# Fitting a Nanobody to a Greasy Patch with a Polar Rim

The target is a DsrE family protein from a Chloroflexota bacterium, and the site on it poses a mixed chemical problem. Its middle is oily, built from aromatic and aliphatic side chains on helices and strands. Around that lie acidic and basic side chains, and stretches of backbone that can hydrogen-bond. A binder has to cover the oily part without burying unmatched polar groups, and still satisfy the rim.

The binder is a nanobody, a single antibody domain with three variable loops, CDR1 to CDR3. All structures and outcomes here are computed: they are a model's judgement of each interface, and nothing has been measured.

Target sequence: MKDSILFLINSQPASPNAARAFESALTLRADGHPITLFLLQDAVLTGLKGEGSQAGMLMGHIQCKGISVYALGEDLAMRGFTQTNLRDGICIADYAQMVDLFETHTRVIGAL

Starting nanobody: EVQLVESGGGLVQAGGSLRLSCVASGITLDDSPNAWYRQPPGNERDWVATIFLSLTFYADSVKGRFTVSRDNAKNTLYLQMNSLEPEDTATYYCWDHSNRIWGQGTLVTVSS

Residues are numbered sequentially along each chain, not by an antibody scheme. In the starting model, the binder's Phe52, Leu55 and Phe57 (CDR2) lie against the target's oily residues, while its framework Lys63 forms a salt bridge with the target's Glu74. Each trial is compared with the parent, the best design so far; the starting nanobody is the first parent.

## 1. Pro33→Leu/Leu55→Tyr

This trial changes CDR1 and CDR2 together. Predicted affinity is much lower, and the parent stands. In the parent, Pro33 touches the target's Val108 and Leu55 touches its Ala111. The model finds no placement it trusts for the changed design, so the new contacts cannot be read, nor the two changes separated.

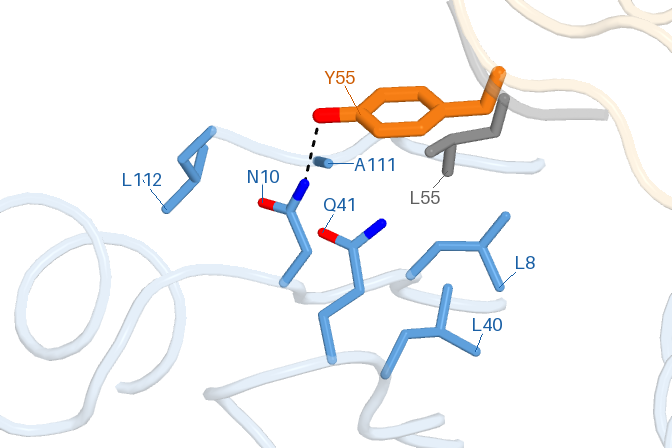
Leu55→Tyr, with the old side chain gray, the new one orange and target residues blue, including Leu8, Leu40 and Ala111. Only one of the repeated predictions is pictured each time, with dashes for its possible hydrogen bonds; the description keeps to bonds found in a majority of the models.

## 2. Thr50→Met/Ser98→Arg

One change is in CDR2, the other in CDR3. Computed binding goes up, and both changes pass into the new parent. Thr50 rests on the target's Phe102; Met50 keeps that contact and adds Val99, as a longer, oilier side chain plausibly would. Residue 98 has no steady target contact before or after, so its share is unknown.

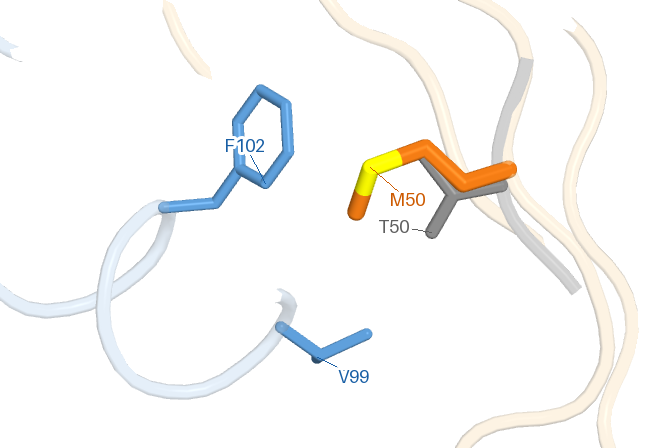
Thr50→Met beside the target's Val99 and Phe102.

## 3. Phe52→Leu

Here a CDR2 aromatic becomes a smaller aliphatic residue. Computed binding goes down sharply, so Phe52 stays. In the parent it spans the target's Leu8, Phe102, Val108, Ile109 and Gly110; Leu52 keeps only Leu8 and Gly110. The likely reason is lost size: leucine is still oily but covers less surface.

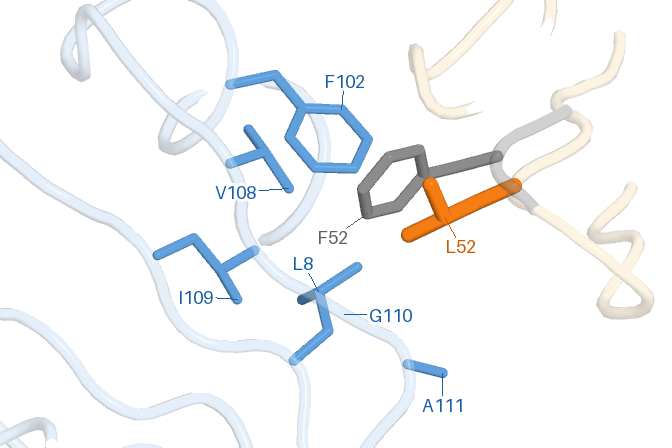
Phe52→Leu among the target's Leu8, Phe102, Val108, Ile109 and Gly110.

## 4. His97→Gln/Asn99→Asp

Both changes fall in CDR3. Predicted affinity is higher, and the pair is carried forward. The side chains of His97 and Gln97 alike hydrogen-bond to the target backbone at Phe102 and His105. Gln97 gives up packing on Phe102, Thr106 and Arg107 but keeps Val108, while the binder's Trp95 gains contact with Glu103. Residue 99 has no steady target contact either way. These contacts do not clearly explain the gain.

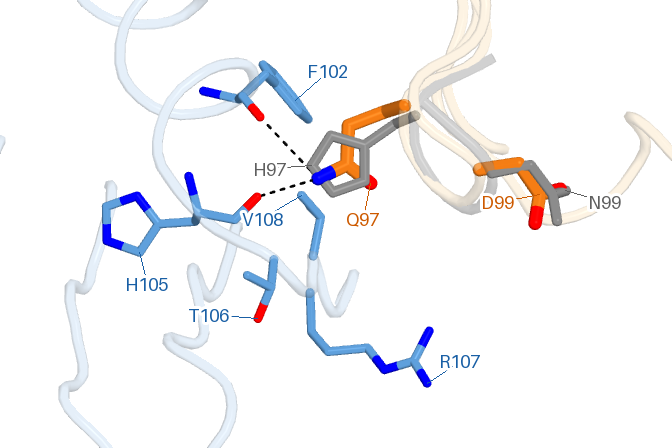
His97→Gln and Asn99→Asp near the target's Phe102, His105 and Val108.

## 5. Phe52→Leu/Phe57→Met

Two CDR2 aromatics are replaced at once. The result is a large drop in computed binding, and the parent is kept. Leu52 holds only Gly110 of the five target residues Phe52 covers. Met57 keeps Tyr95 and Met98, loses Leu40 and gains Phe102. Neighboring Leu53 also loses its contacts with Gly110 and Leu112. Reduced aromatic coverage may be the cause, though this trial cannot divide the cost.

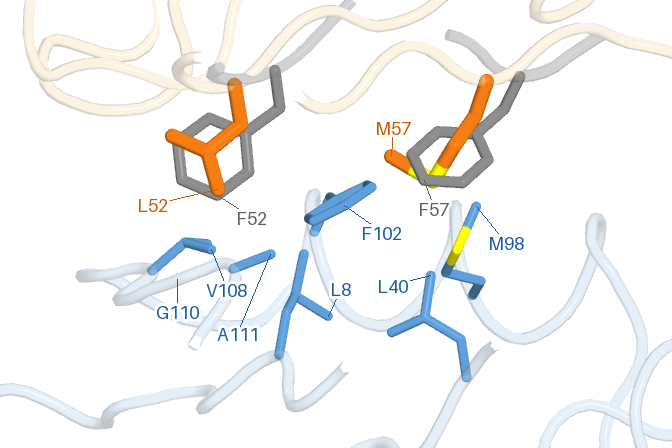
Phe52→Leu and Phe57→Met around the target's Leu8, Leu40, Met98 and Gly110.

## 6. Leu53→Ile/Leu55→Arg

This pair reshapes one CDR2 leucine and puts a charge in place of another. Predicted affinity is much lower; neither change is kept. Leu53 packs on the target's Gly110 and Leu112, whereas Ile53 only grazes Gly110. Leu55 sits on Leu112, but Arg55 makes just slight contact with Leu40, Gln41, Asp75 and Tyr95. A charged side chain probably suits this oily spot poorly, but the two changes are not separated here.

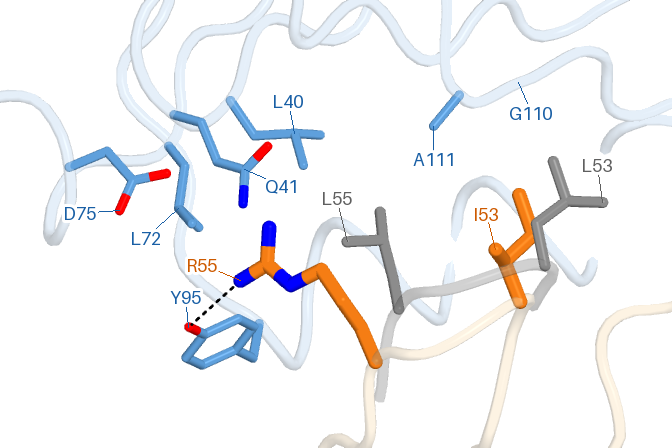
Leu53→Ile and Leu55→Arg near the target's Leu40, Asp75, Tyr95 and Gly110.

## 7. Met50→Thr/Gln97→Asn

One change restores the original CDR2 threonine; the other shortens a CDR3 amide. Predicted affinity is lower, and the parent remains. Thr50 loses Val99 but keeps Phe102. Asn97 keeps its hydrogen bond to the backbone of Phe102 and loses the one at His105, perhaps because its side chain is shorter. It also exchanges packing on Val108 for packing on Phe102.

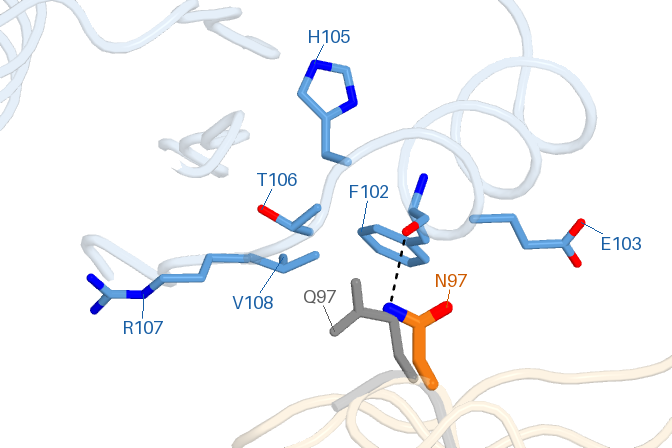
Gln97→Asn beside the target's Phe102, His105 and Val108.

## 8. Leu53→Ile

This is the CDR2 isoleucine on its own. Computed binding is essentially unchanged, and the parent keeps Leu53. Ile53 loses Leu112 and only brushes Gly110, so the model seems to place little weight on those contacts. Set beside trial 6, this points to Arg55 as the main source of that larger drop.

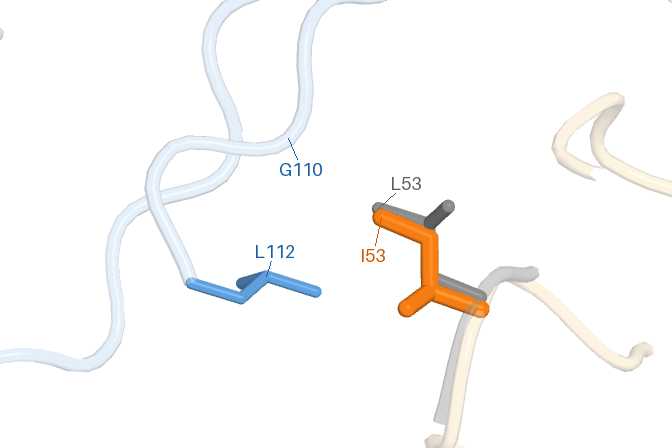
Leu53→Ile beside the target's Gly110 and Leu112.

## 9. Phe52→His

A smaller, more polar ring takes the place of phenylalanine in CDR2. Computed binding goes down, and Phe52 is retained. His52 gains a side-chain hydrogen bond to the backbone of Gly110 but loses the broad packing on Leu8, Phe102, Val108, Ile109 and Gly110. Leu53 and Leu55 lose their contacts too. One new polar bond apparently does not repay the lost oily coverage.

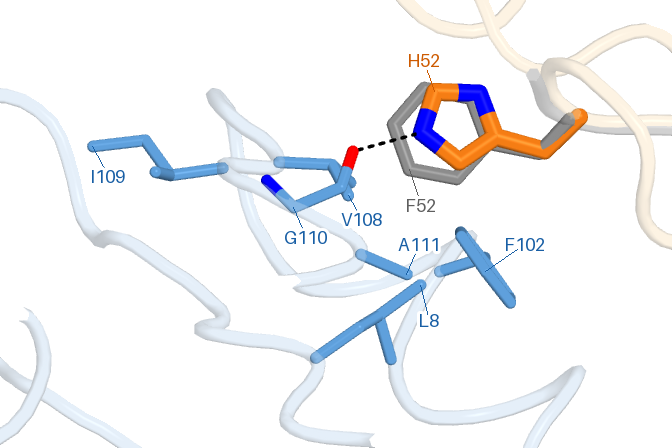
Phe52→His among the target's Leu8, Phe102, Val108 and Gly110.

## 10. Met50→Thr/Gln97→His

Both positions return to their starting residues, while Arg98 and Asp99 remain. The predicted affinity falls steeply, so the parent stands. His97 keeps both backbone hydrogen bonds and packs on more of the target: Phe102, Thr106, Arg107 and Val108. Thr50 loses Val99, and Trp95 loses Glu103. The fuller packing at residue 97 makes the size of this drop hard to explain.

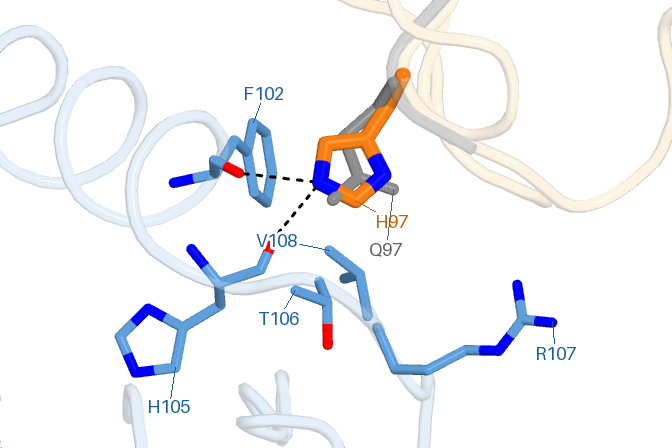
Gln97→His near the target's Phe102, Thr106, Arg107 and Val108.

## 11. Met50→Thr

Now the CDR2 threonine is tested alone. Predicted affinity is about the same, and Met50 stays in the parent. Thr50 gives up Val99 and keeps Phe102; Gln97 gains contact with Phe102 as Phe52 loses it. These small exchanges may offset one another.

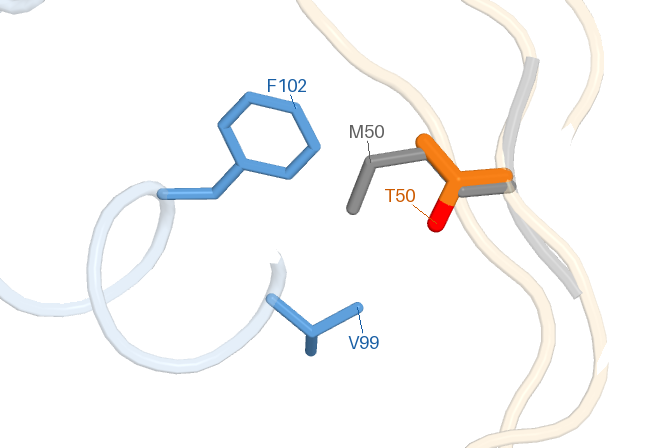
Met50→Thr beside the target's Val99 and Phe102.

## 12. Gln97→Asn

The shorter CDR3 amide is now tried by itself. Computed binding drops a long way, and Gln97 is kept. Asn97 retains the hydrogen bond to the backbone of Phe102 but loses the one at His105 and the packing on Val108. Shorter reach is a reasonable explanation for the losses. Why the drop is larger than in trial 7, where Thr50 was also present, the contacts do not show.

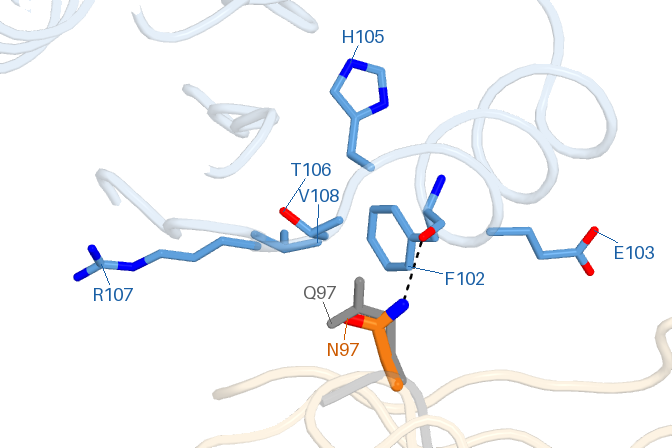
Gln97→Asn beside the target's Phe102, His105 and Val108.

## 13. Pro33→Thr/Gln97→Arg

A polar residue enters CDR1 and a positive charge enters CDR3. Predicted affinity is lower; the parent is unchanged. Thr33 keeps Phe102 but loses Val108. Arg97 looks well connected, with side-chain hydrogen bonds to the backbone of Phe102, His105 and Thr106. Elsewhere, Leu53 loses its target contacts, and the binder's Asp60 comes near Glu74, where like charges may repel. The two changes cannot be told apart.

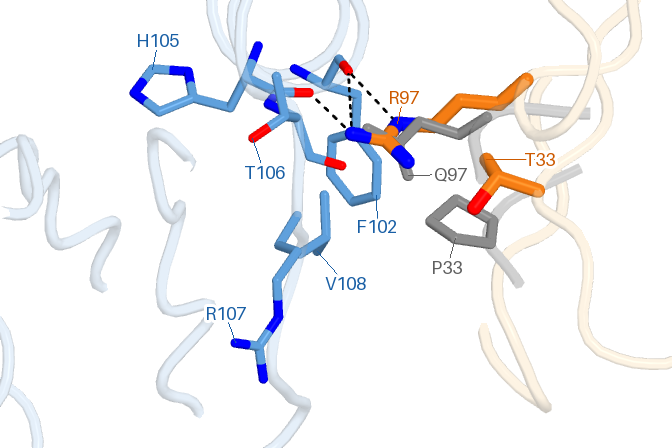
Pro33→Thr and Gln97→Arg near the target's Phe102, His105, Thr106 and Val108.

## 14. Pro33→Leu

Leucine returns to CDR1, this time alone. Computed binding holds level, and the parent keeps Pro33. Both residues are nonpolar, and both pack on Phe102 and Val108, which fits the small effect. Nearby, Trp47 trades Tyr95 for Phe102, Leu55 gains Leu8, and Phe52 loses Phe102.

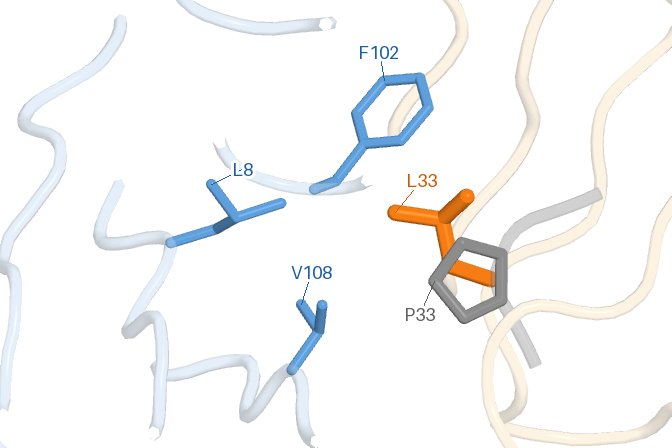
Pro33→Leu beside the target's Leu8, Phe102 and Val108.

## 15. Phe52→Leu

The change from trial 3 is repeated in the present parent. Computed binding again goes down, though less sharply, and Phe52 remains. Leu52 holds Leu8, Phe102 and Gly110 but loses Val108 and Ile109, while Leu53 and Leu55 lose their target contacts. The smaller side chain again seems to leave oily surface uncovered.

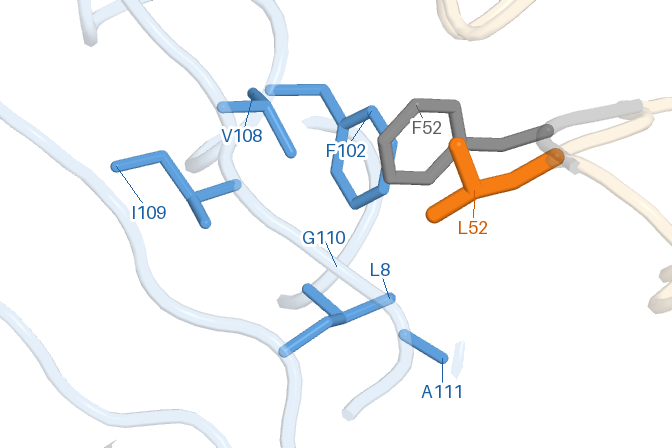
Phe52→Leu among the target's Leu8, Phe102, Val108 and Ile109.

## 16. Leu55→Ser/Arg100→Tyr

This trial pairs a small polar residue in CDR2 with an aromatic in CDR3. Predicted affinity is lower, and neither change is adopted. Ser55 only grazes Leu112. Arg100's side chain hydrogen-bonds to the backbone of Glu103 and His105; Tyr100 packs on Glu103 instead. The salt bridge from Lys63 to Glu74 also disappears. Lost polar pairing may matter, but the shares are unresolved.

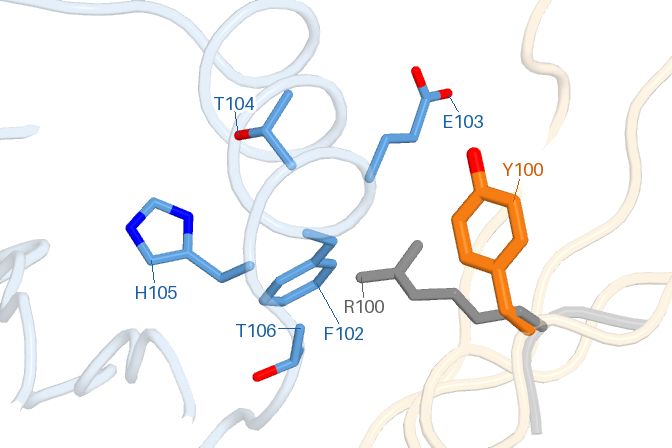
Arg100→Tyr near the target's Phe102, Glu103 and His105.

## 17. Leu53→Gln/Leu55→Thr

Two oily CDR2 residues become polar. Computed binding goes down, leaving the parent in place. Gln53 keeps Gly110 but loses Leu112, and Thr55 makes only faint contact with Gln41 and Leu112. Polar side chains are probably a weaker match for Leu112, though the pair is not separated.

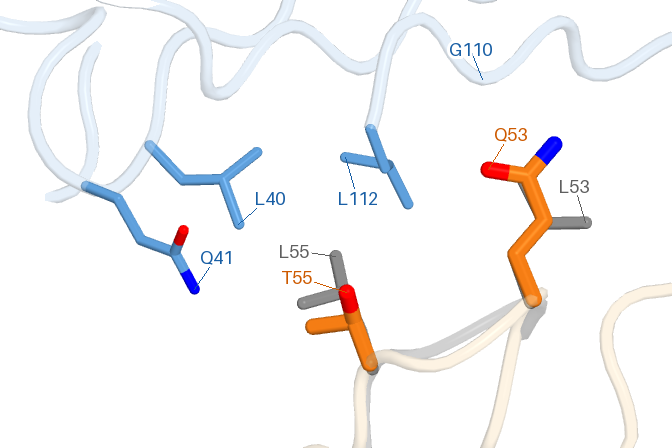
Leu53→Gln and Leu55→Thr near the target's Gln41, Gly110 and Leu112.

## 18. Pro33→Ala

The CDR1 proline is cut back to a small nonpolar residue. Predicted affinity is higher, and Ala33 joins the parent. Ala33 keeps Phe102 and loses Val108, while Gln97 gains packing on Phe102. The smaller side chain may make room for that contact, but the evidence is thin.

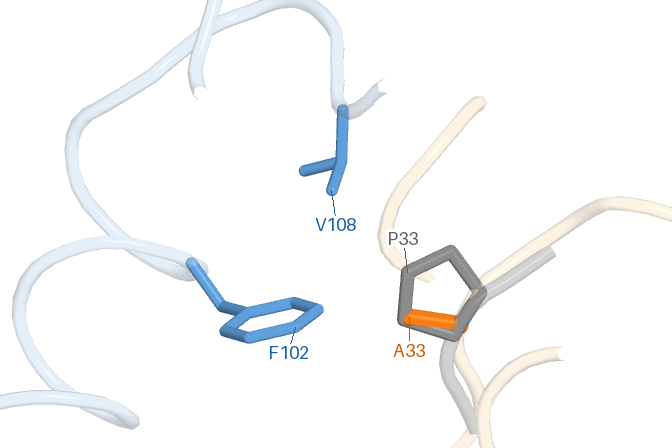
Pro33→Ala beside the target's Phe102 and Val108.

## 19. Ala33→Asn/Leu55→Ala

CDR1 gains a polar amide as CDR2 loses most of an oily side chain. Predicted affinity is much lower, and the parent stands. Ala33 had packed on Phe102 and Leu55 on Leu112. The model offers no placement it trusts for the new design, so neither the cause nor the split can be read from contacts.

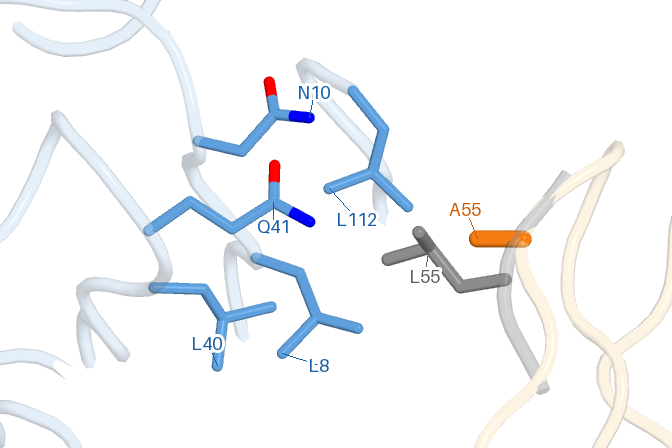
Leu55→Ala near the target's Leu8, Leu40 and Leu112.

## The best design

The overall best is the parent from trial 18, carrying Pro33→Ala, Thr50→Met, His97→Gln, Ser98→Arg and Asn99→Asp. Its predicted affinity is far higher than the starting nanobody's, and the model is confident of its interface.

Final nanobody: EVQLVESGGGLVQAGGSLRLSCVASGITLDDSANAWYRQPPGNERDWVAMIFLSLTFYADSVKGRFTVSRDNAKNTLYLQMNSLEPEDTATYYCWDQRDRIWGQGTLVTVSS

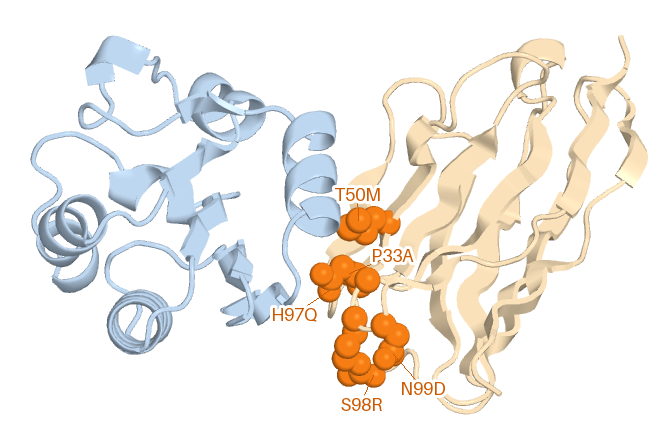
The whole final complex, target pale blue and binder pale orange, with the side chains that differ from the start as orange spheres.

## What this target wants from a binder

The predictions favor a large aromatic at binder position 52, lying over the target's Leu8, Phe102, Val108, Ile109 and Gly110. Leucine and histidine both lower computed binding there. Position 55 appears to want leucine near Leu112: tyrosine, arginine, serine, threonine and alanine all came with losses, though always alongside another change. Phe57 is best kept, on the weaker evidence of one paired trial.

At position 97, the predictions favor glutamine, long enough to hydrogen-bond to the backbone of both Phe102 and His105. Asparagine alone is costly; histidine and arginine fared worse only in pairs. Position 33 favors small, nonpolar alanine and tolerates proline or leucine, while threonine and asparagine remain doubtful because each was tested with a partner.

Positions 50 and 53 are more forgiving: threonine for Met50, or isoleucine for Leu53, changes little. Arg98 and Asp99 arrived in favorable pairs but show no steady target contact, so their value is open. On the rim, Lys63 pairs with Glu74, Tyr37 hydrogen-bonds to Glu103, and Arg100 reaches the backbone of Glu103 and His105. These are sensible to keep, though none was tested alone. Above all, the predictions advise against trading broad oily coverage for a single polar contact.